Q: The target is a bacterial ferrous iron transporter FeoA-like domain-containing protein, possibly just one domain of it: MDLSKVKVGKTVIIKKINLKGTLKRKFMDMGILEGEMVTLEKIAPMGDPLEVTIKNYKLSLRKNEASLIEVEEVQ

The starting binder is an antibody Fv: VH: EVQLVQSGAEVKKPGASVKVSCKASGYEFWGVSPHWVRQAPGQGLEWIGGIIRFKGKAVYRRKFQGRVTMTADTSTSTVYMELSSLRSEDTAVYYCARGQGFLEPGVWGQGTLVTVSS VL: DVQVTQSPSSLSASVGDRVTITCRSSQSIDDDDDDVDMSWYLHKPGKAPQLLIYETSILDSGVPDRFSGSGSGTDFTLTISSLQPEDFATYYCMQEYDYIYTFGQGTKVEIK

A model of the two together, with the target as the first chain:
């Protein structure tokens, strides 16, 4: 599943990042890496953007950006 | 749907400072980075600086380093830009902006005219 | 700071014309991990700028599909496939590098 389909309040683990180029490097700089945990905090009323928490930061992501991040549910 | 509302026009003398505010209303995320951009008469758009929310610090274009300060007040959903040691060349419309994510400014305020005249 | 060179500085066109605007980044691409992405803005006098395209080719929400972006390396193009009356404006490309944002000089698209 991808991060754009995670339910609000859920914490997931990043498995793969399908982003390329400048955006991928920027996300990695912020700590969006394979194995990191991310929690979906909010989704705007129109479904875009999403707000997540990773490494004690709140970040806003476009739905298209989030859809390129593969995640796995935490048991 | 966020709207950015900026403070009103300002007239300043050379050497003074100006502080422009930008208040967000409606639905806002705190993970977005605010930006300030200006346009002087007859000129193009010029990025001044922004606040990198996840690093908790501002970044400024070199030209403005030492003259500009950008701050945020989470409790009022307001960001500020203060520009000091004003010159006539600083006469411009100043825009605040925020993206849907943190990368590109996509939502813009209405602009604030700052006039610097002797 | 990265420099972004935009051309032409102005052009005249008629409704229905295909319009092409180019930008070039001064960013050095020394290895395969280096990359450049360009964003494009529309700006009309008395109004706030409007984002058209981000990440080189992705249309912002609500932007008509007559707008398209392309490019790779350091050379980038905005194309308007069939110019409409509302498209007469000044266009800017913009690049981010290390959290510093740089606009091109702008291209004024005027009615012929």
């Amino acid at each position: 599943m991808d991060l754009s389909k995670v339910k609000v309040g859920k914490t997931v683990i990043i498995k793969k990042i399908n982003l390329k180029g400048t955006l991928k490097r920027k996300f990695m700089d912020m700590g969006i890496l394979e194995g990191e945990m991310v929690t979906l905090e909010k989704i705007a009323p129109m479904g875009d953007p999403l707000e997540v928490t990773i490494k004690n930061y709140k970040l806003s992501l476009r739905k298209n950006e989030a859809s390129l991040i593969e995640v796995e549910e935490v048991q | 749907e966020v709207q950015l509302v900026q403070s009103g026009a300002e007239v300043k003398k050379p050497g003074a400072s100006v502080k422009v505010s930008c208040k967000a209303s409606g639905y806002e995320f705190w993970g977005v980075s605010p930006h300030w951009v200006r346009q002087a008469p007859g000129q193009g758009l010029e990025w001044i600086g922004g606040i990198i929310r996840f690093k908790g610090k501002a970044v400024y274009r070199r030209k403005f380093q030492g003259r500009v300060t950008m701050t945020a007040d989470t409790s009022t959903s307001t960001v500020y830009m203060e520009l000091s040691s004003l010159r006539s060349e600083d006469t411009a419309v100043y825009y605040c902006a925020r993206g849907q994510g943190f990368l590109e400014p996509g939502v813009w305020g209405q602009g604030t005219l700052v006039t610097v005249s002797s | 700071d990265v420099q972004v060179t935009q051309s032409p500085s102005s052009l005249s066109a008629s409704v229905g014309d295909r319009v092409t605007i180019t930008c070039r980044s001064s960013q050095s691409i020394d290895d395969d991990d280096d990359d450049v992405d360009m964003s494009w803005y529309l700006h009309k006098p008395g109004k706030a700028p409007q984002l058209l395209i981000y990440e080189t080719s992705i249309l912002d929400s609500g932007v008509p599909d007559r707008f398209s972006g392309s490019g790779s390396g350091t050379d980038f193009t905005l194309t308007i496939s069939s110019l409409q009356p509302e498209d007469f404006a000044t266009y800017y490309c913009m690049q981010e590098y290390d959290y510093i944002y740089t606009f091109g000089q702008g291209t004024k698209v005027e009615i012929k």

How does it sit?

A: All structures and outcomes here are computed predictions, and experiments might show otherwise. Numbering is sequential along each chain. VH Phe102 rests on the target's helical Lys26, Phe27 and Met30, VH Phe54 on Met30 and Tyr57, and VH Phe29 on a patch around Pro49. VH Lys55, VH Glu104 and VL Glu96 form salt bridges with target Asp29, Arg62 and Lys26, respectively.

Q: What does the first step, VH Y27F/VL D37P, do?

A: VH Tyr27 lies against target Pro45, and VL Asp37 grazes Thr22. Predicted binding is about the same, so the starting sequence remains the working design. VH Phe27 meets target Lys42 and Ala44 instead, while VL Pro37 still grazes Thr22, suggesting an even trade.

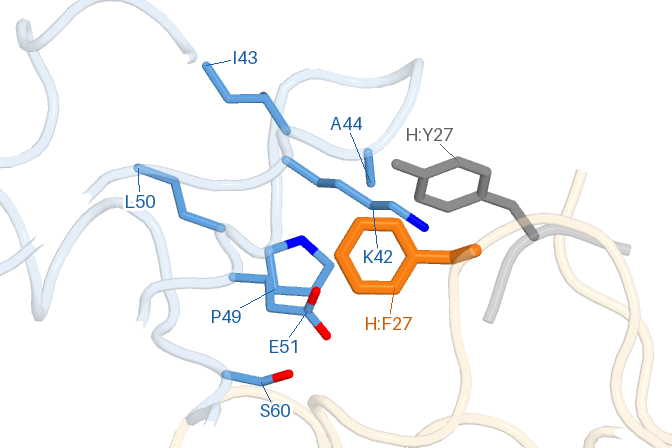
VH Y27F near target Lys42 and Ala44, with the old side chain gray, the new one orange and target residues blue. These views use one predicted model apiece and draw its polar contacts as dashes; the discussion ignores those that don't recur across predictions.

Q: And VH K55F/VL Y99W?

A: VH Lys55 pairs with target Asp29, while VL Tyr99 hydrogen-bonds to Asp29 and leans on Lys26. The mutations are predicted to strengthen binding, and both are kept. VH Phe55 finds no stable partner, and VL Trp99 stays on Lys26. Elsewhere, VH Phe102 gains contact with target Leu61 and a backbone hydrogen bond with Ser60, which may outweigh the lost Asp29 interactions.

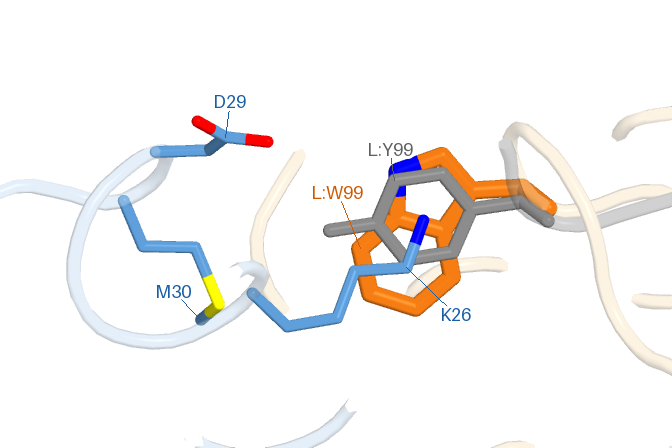
VL Y99W beside target Lys26, Asp29 and Met30.

Q: What about VH Q100D/G101A?

A: Both old residues brush target Ser60 and Arg62. The variant scores below the working design and is dropped. VH Asp100 and the VH Ala101 backbone hydrogen-bond to Ser60, but VH Phe102 loses its bond there, and VL Asp60 loses its salt bridge to target Arg62. The new bonds may simply displace better ones.

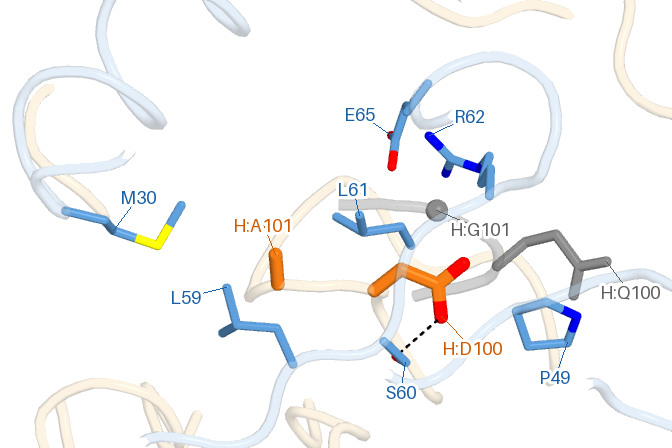
VH Q100D/G101A near target Ser60 and Arg62, with the old binder overlaid on the new pose.

Q: How does VH F29Y/F102L fare?

A: VH Phe29 has no lasting contact at this stage, while VH Phe102 covers target Leu23, Lys26, Phe27, Met30, Leu59 and Leu61. This is a predicted gain, and both mutations carry forward. VH Tyr29 reaches target Ala44 and Pro49, and VH Leu102 keeps to Leu23 and Lys26. The tyrosine's contacts or an easier fit for leucine could be responsible.

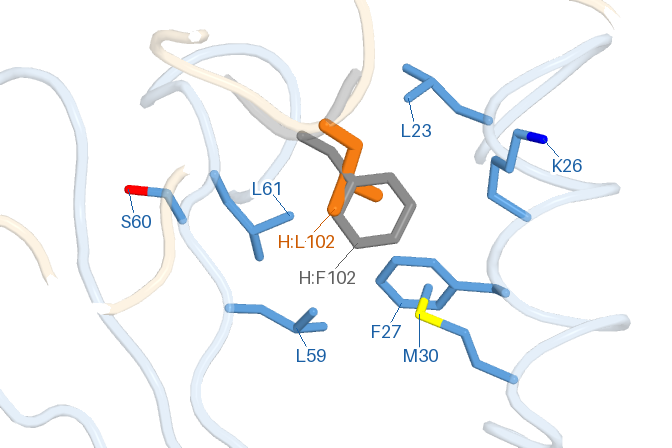
VH F102L among target Leu23, Lys26, Phe27 and Met30.

Q: What happens with VH G31V/VL D60A?

A: The VH Gly31 backbone hydrogen-bonds to target Glu51 and Ser60, and VL Asp60 pairs with Arg62. Predicted binding is far weaker, so the working design stands. No reliable binding geometry emerges. Valine may crowd a close backbone approach, while alanine cannot form the salt bridge.

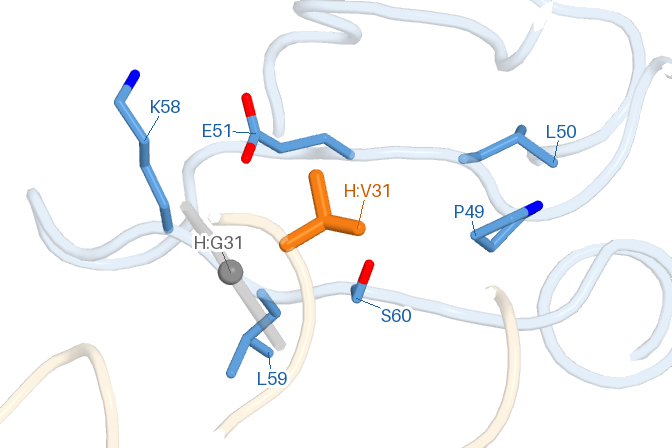
VH G31V overlaid on the earlier pose, near target Glu51 and Ser60.

Q: And VH F54Y/VL D35E?

A: VH Phe54 nestles among target Met30, Ile32, Tyr57 and Leu59, and VL Asp35 touches Gly21. The pair is predicted to weaken binding and is set aside. VH Tyr54 retains only Met30 and Tyr57, while VL Glu35 stays on Gly21. The added hydroxyl may suit that hydrophobic patch poorly.

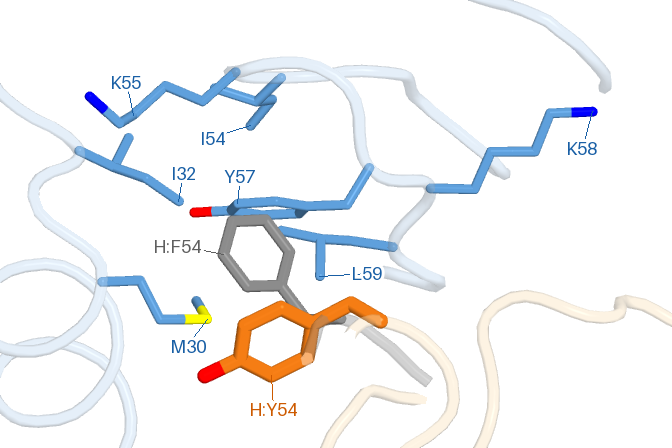
VH F54Y beside target Met30, Ile32, Tyr57 and Leu59.

Q: What does VH F54P/L103S do?

A: VH Phe54 occupies that same patch, and VH Leu103 lies along target Thr22, Leu23 and Lys26. The result is a predicted loss, and neither mutation is kept. VH Pro54 touches only target Tyr57, and VH Ser103 makes just glancing contacts. Shrinking both hydrophobic side chains probably sacrifices too much packing.

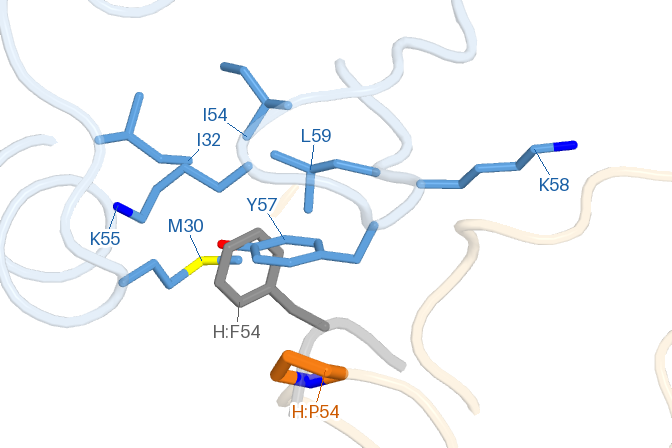
VH F54P near target Met30 and Tyr57.

Q: How about VH F54R/VL D98G?

A: VH Phe54 again starts against target Met30 and its neighbors, while VL Asp98 skims Lys26. This step is predicted to destabilize the complex greatly and is discarded. The binder has no dependable placement. Burying a charge in a hydrophobic patch is a plausible cause, though glycine could also loosen the VL loop.

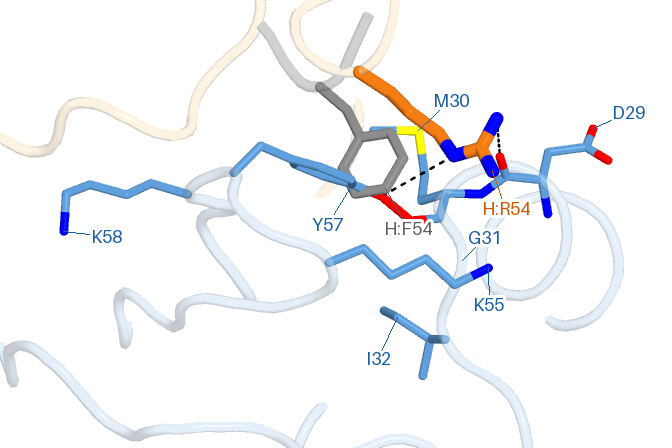
VH F54R near target Asp29, Met30 and Tyr57.

Q: And VH W30D/VL W99V?

A: VH Trp30 rests on target Lys58 and bonds to Glu51 through its backbone, while VL Trp99 covers Lys26. The variant scores far below the working design, so both tryptophans stay. Its geometry is uncertain, but it probably misses the broad rings against the lysines, and aspartate may repel Glu51.

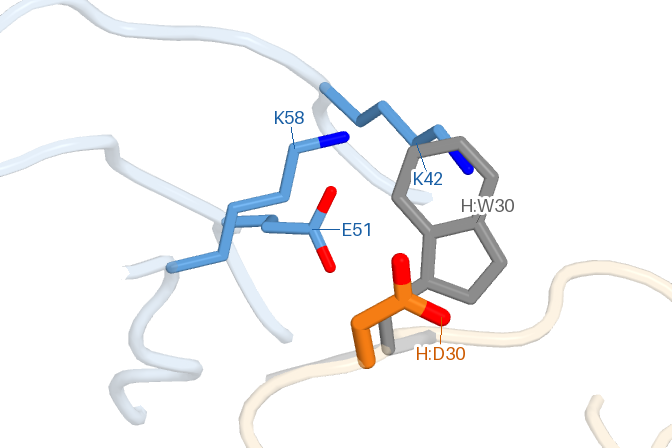
VH W30D with target Lys42, Glu51 and Lys58.

Q: What comes of VH Y27M/F54L?

A: VH Tyr27 contacts target Ala44 and Pro45, and VH Phe54 the Met30 patch. The predicted loss is large, and the working design is unchanged. With no trustworthy pose, contacts cannot explain it, though hydrophobic character alone appears insufficient.

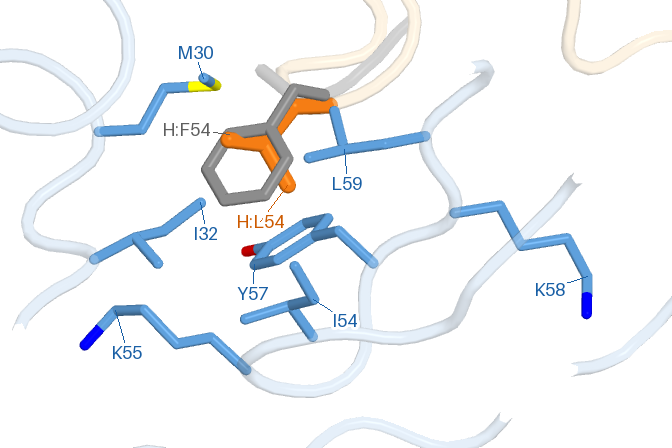
VH F54L overlaid on the earlier pose, near target Met30, Ile32 and Tyr57.

Q: What about VH F54P/VL D35Y?

A: VH Phe54 sits in its usual patch, and VL Asp35 touches target Gly21. Predicted binding is far stronger, and this becomes the working design. VH Pro54 contacts target Met30 and Tyr57. VL Tyr35 spreads over Gly21 and Thr22, with a backbone hydrogen bond to Thr22, and VH Gln100 gains a backbone bond with target Leu61. Since F54P also appears in a losing pair, its value may depend on context, or the tyrosine may supply the gain.

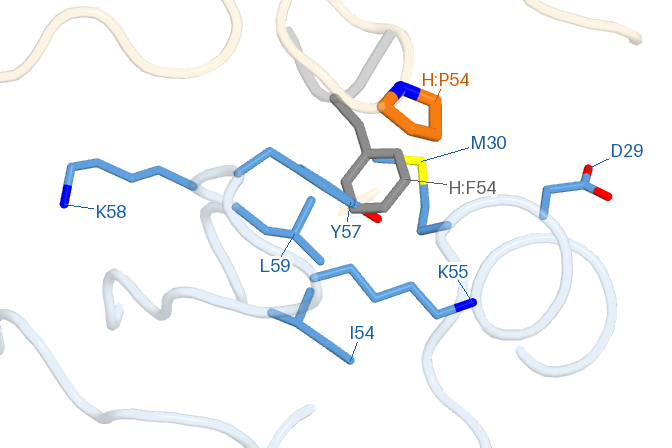
VH F54P beside target Met30, Tyr57 and Leu59.

Q: How does VH R98K/G101R turn out?

A: VH Arg98 hydrogen-bonds to target Ser60, and VH Gly101 lightly touches Ser60, Leu61, Arg62 and Glu65. The mutations are predicted to weaken binding sharply and are dropped. No convincing pose results. Arginine at VH 101 may be too bulky and may repel target Arg62, while the shorter lysine might miss Ser60.

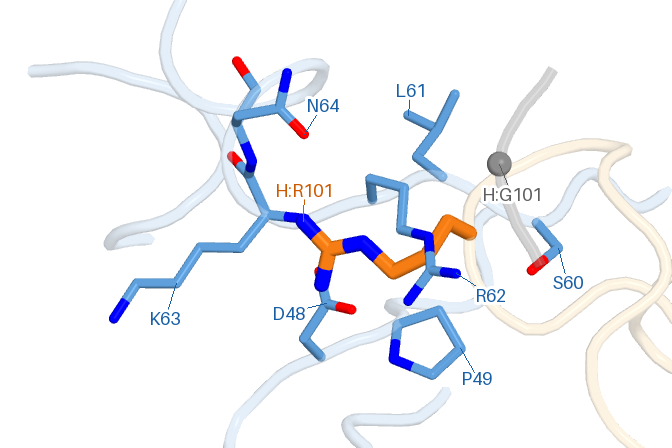
VH G101R overlaid on the earlier pose, near target Ser60, Leu61 and Arg62.

Q: And VH Q100L/VL Y35D?

A: VH Gln100 lies against target Pro49 and Arg62, with backbone bonds to Ser60 and Leu61. VL Tyr35 covers Gly21 and Thr22. This step scores below the working design and is not kept. VH Leu100 loses the Leu61 bond, while VL Asp35 trades packing on Thr22 for extra hydrogen bonds, which apparently do not compensate.

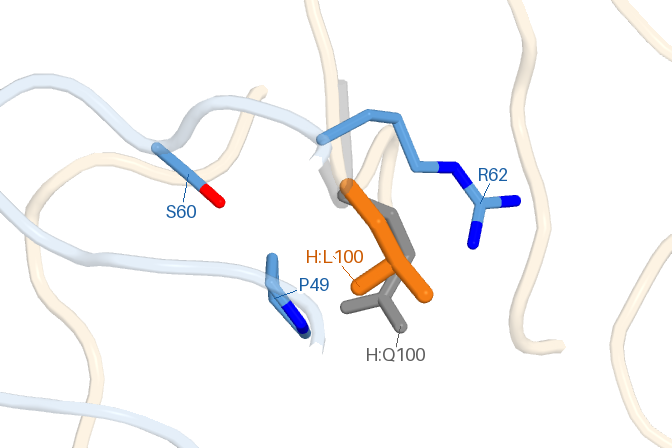
VH Q100L with target Pro49, Ser60 and Arg62.

Q: What does VH F55M/VL E55D do?

A: VH Phe55 now rests on target Lys55 and Tyr57. VL Glu55 touches Leu23 and the like-charged Glu65, and hydrogen-bonds to Asn64. A large predicted loss rules the pair out. Neither replacement holds a contact, perhaps because aspartate lacks the reach and methionine the flat ring.

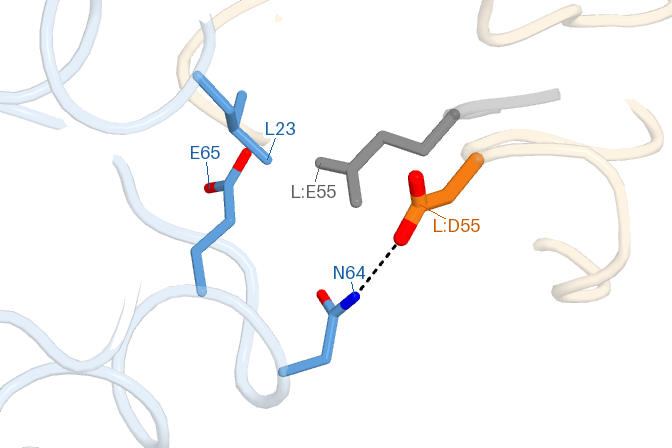
VL E55D near target Leu23, Asn64 and Glu65.

Q: What about VH Y27L/Y29F?

A: VH Tyr27 sits on target Pro45, and VH Tyr29 only grazes Lys42. Predicted binding is much weaker, so both tyrosines remain. VH Leu27 meets target Ala44 and Pro45, and VH Phe29 meets Lys42, Ala44, Pro49 and Glu51. These added contacts do not explain the loss. The cost may lie elsewhere, as VH Gln100, Leu102 and Leu103 lose interactions with target Leu61, Lys26 and Thr22, respectively.

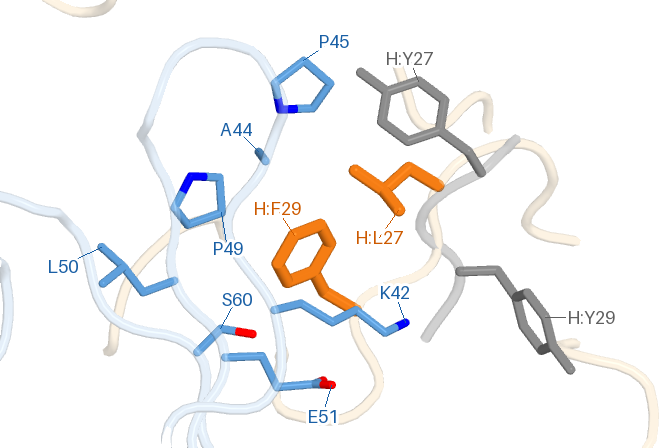
VH Y27L/Y29F near target Lys42, Pro45 and Pro49, with the old binder overlaid on the new pose.

Q: And VH R98A/VL D34S?

A: VH Arg98 bonds to target Ser60, whereas VL Asp34 has no consistent partner. The variant scores far below the working design and is discarded. Neither new residue engages the target, and VH Val32 loses contact with Ser60. The arginine is the likelier cause, although this step does not isolate it.

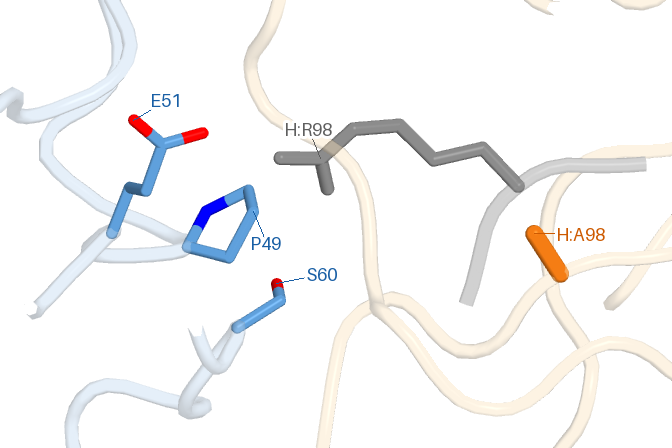
VH R98A near target Pro49, Glu51 and Ser60.

Q: How does VL Y54D/E55W fare?

A: VL Tyr54, a framework residue, leans on target Arg62, and VL Glu55 meets Leu23, Asn64 and Glu65. The pair is predicted to destabilize the complex markedly and is dropped. VL Asp54 loses contact, while VL Trp55 reaches target Phe27, Glu65 and Leu68 in a shifted pose. Its bulk may push the binder away from the interactions it loses at target Lys26, Tyr57 and Leu61.

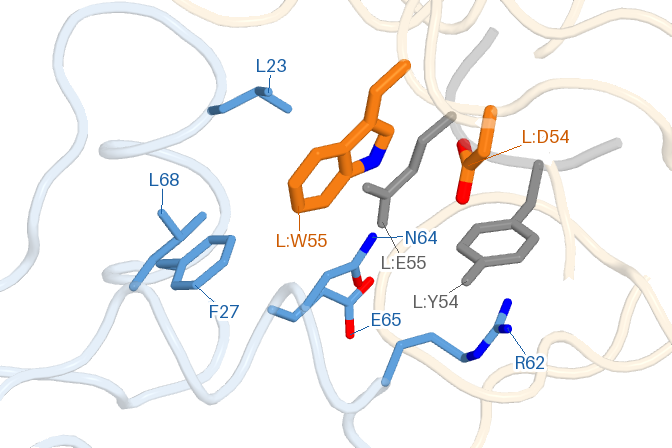
VL Y54D/E55W among target Phe27, Arg62, Glu65 and Leu68.

Q: Which design is best overall?

A: The one carrying VH F29Y/F54P/K55F/F102L and VL D35Y/Y99W. Its interface is modelled with confidence, and its predicted binding is far stronger than at the start: VH: EVQLVQSGAEVKKPGASVKVSCKASGYEYWGVSPHWVRQAPGQGLEWIGGIIRPFGKAVYRRKFQGRVTMTADTSTSTVYMELSSLRSEDTAVYYCARGQGLLEPGVWGQGTLVTVSS VL: DVQVTQSPSSLSASVGDRVTITCRSSQSIDDDDDYVDMSWYLHKPGKAPQLLIYETSILDSGVPDRFSGSGSGTDFTLTISSLQPEDFATYYCMQEYDWIYTFGQGTKVEIK

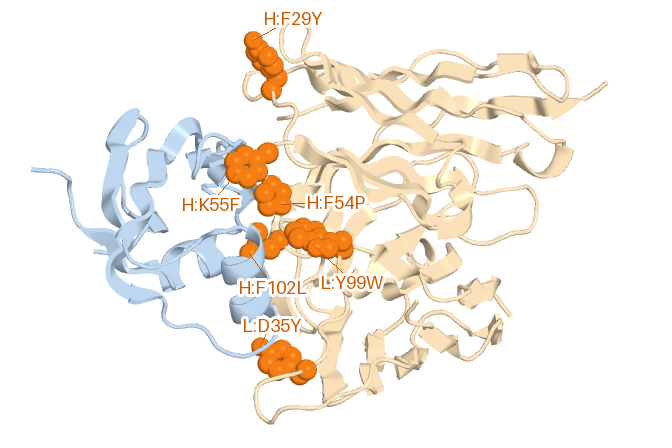
The final complex, with the target pale blue, the binder pale orange and side chains that differ from the start as orange spheres.

Q: So what does this target want from a binder?

A: Because mutations come in pairs, individual roles are inferred. The predictions favor hydrophobic cover for the target helix from Thr22 to Met30: leucines at VH 102 and 103, flanked by aromatic VL Tyr35 and Trp99. VH Pro54 and Phe55 cover target Tyr57, and VH Tyr27 rests on Pro45.

They also favor hydrogen bonds to the target strand at Ser60 and Leu61, from VH Arg98 and the backbone of VH Gly99 and Gln100. Acidic side chains suit the positive charges, with VH Glu104 and VL Asp60 at target Arg62 and VL Glu96 at Lys26. VL Tyr54 adds a ring against Arg62, and VL Glu55 has the length to reach Asn64.

The predictions argue against enlarging VH Gly31 or Gly101, putting polar or charged groups at VH 54 or 103, and replacing the contacting tryptophans or VH Arg98. Extra local contacts are not expected to pay when they disturb the hold of VH 98 to 104 on the target's helix and strand.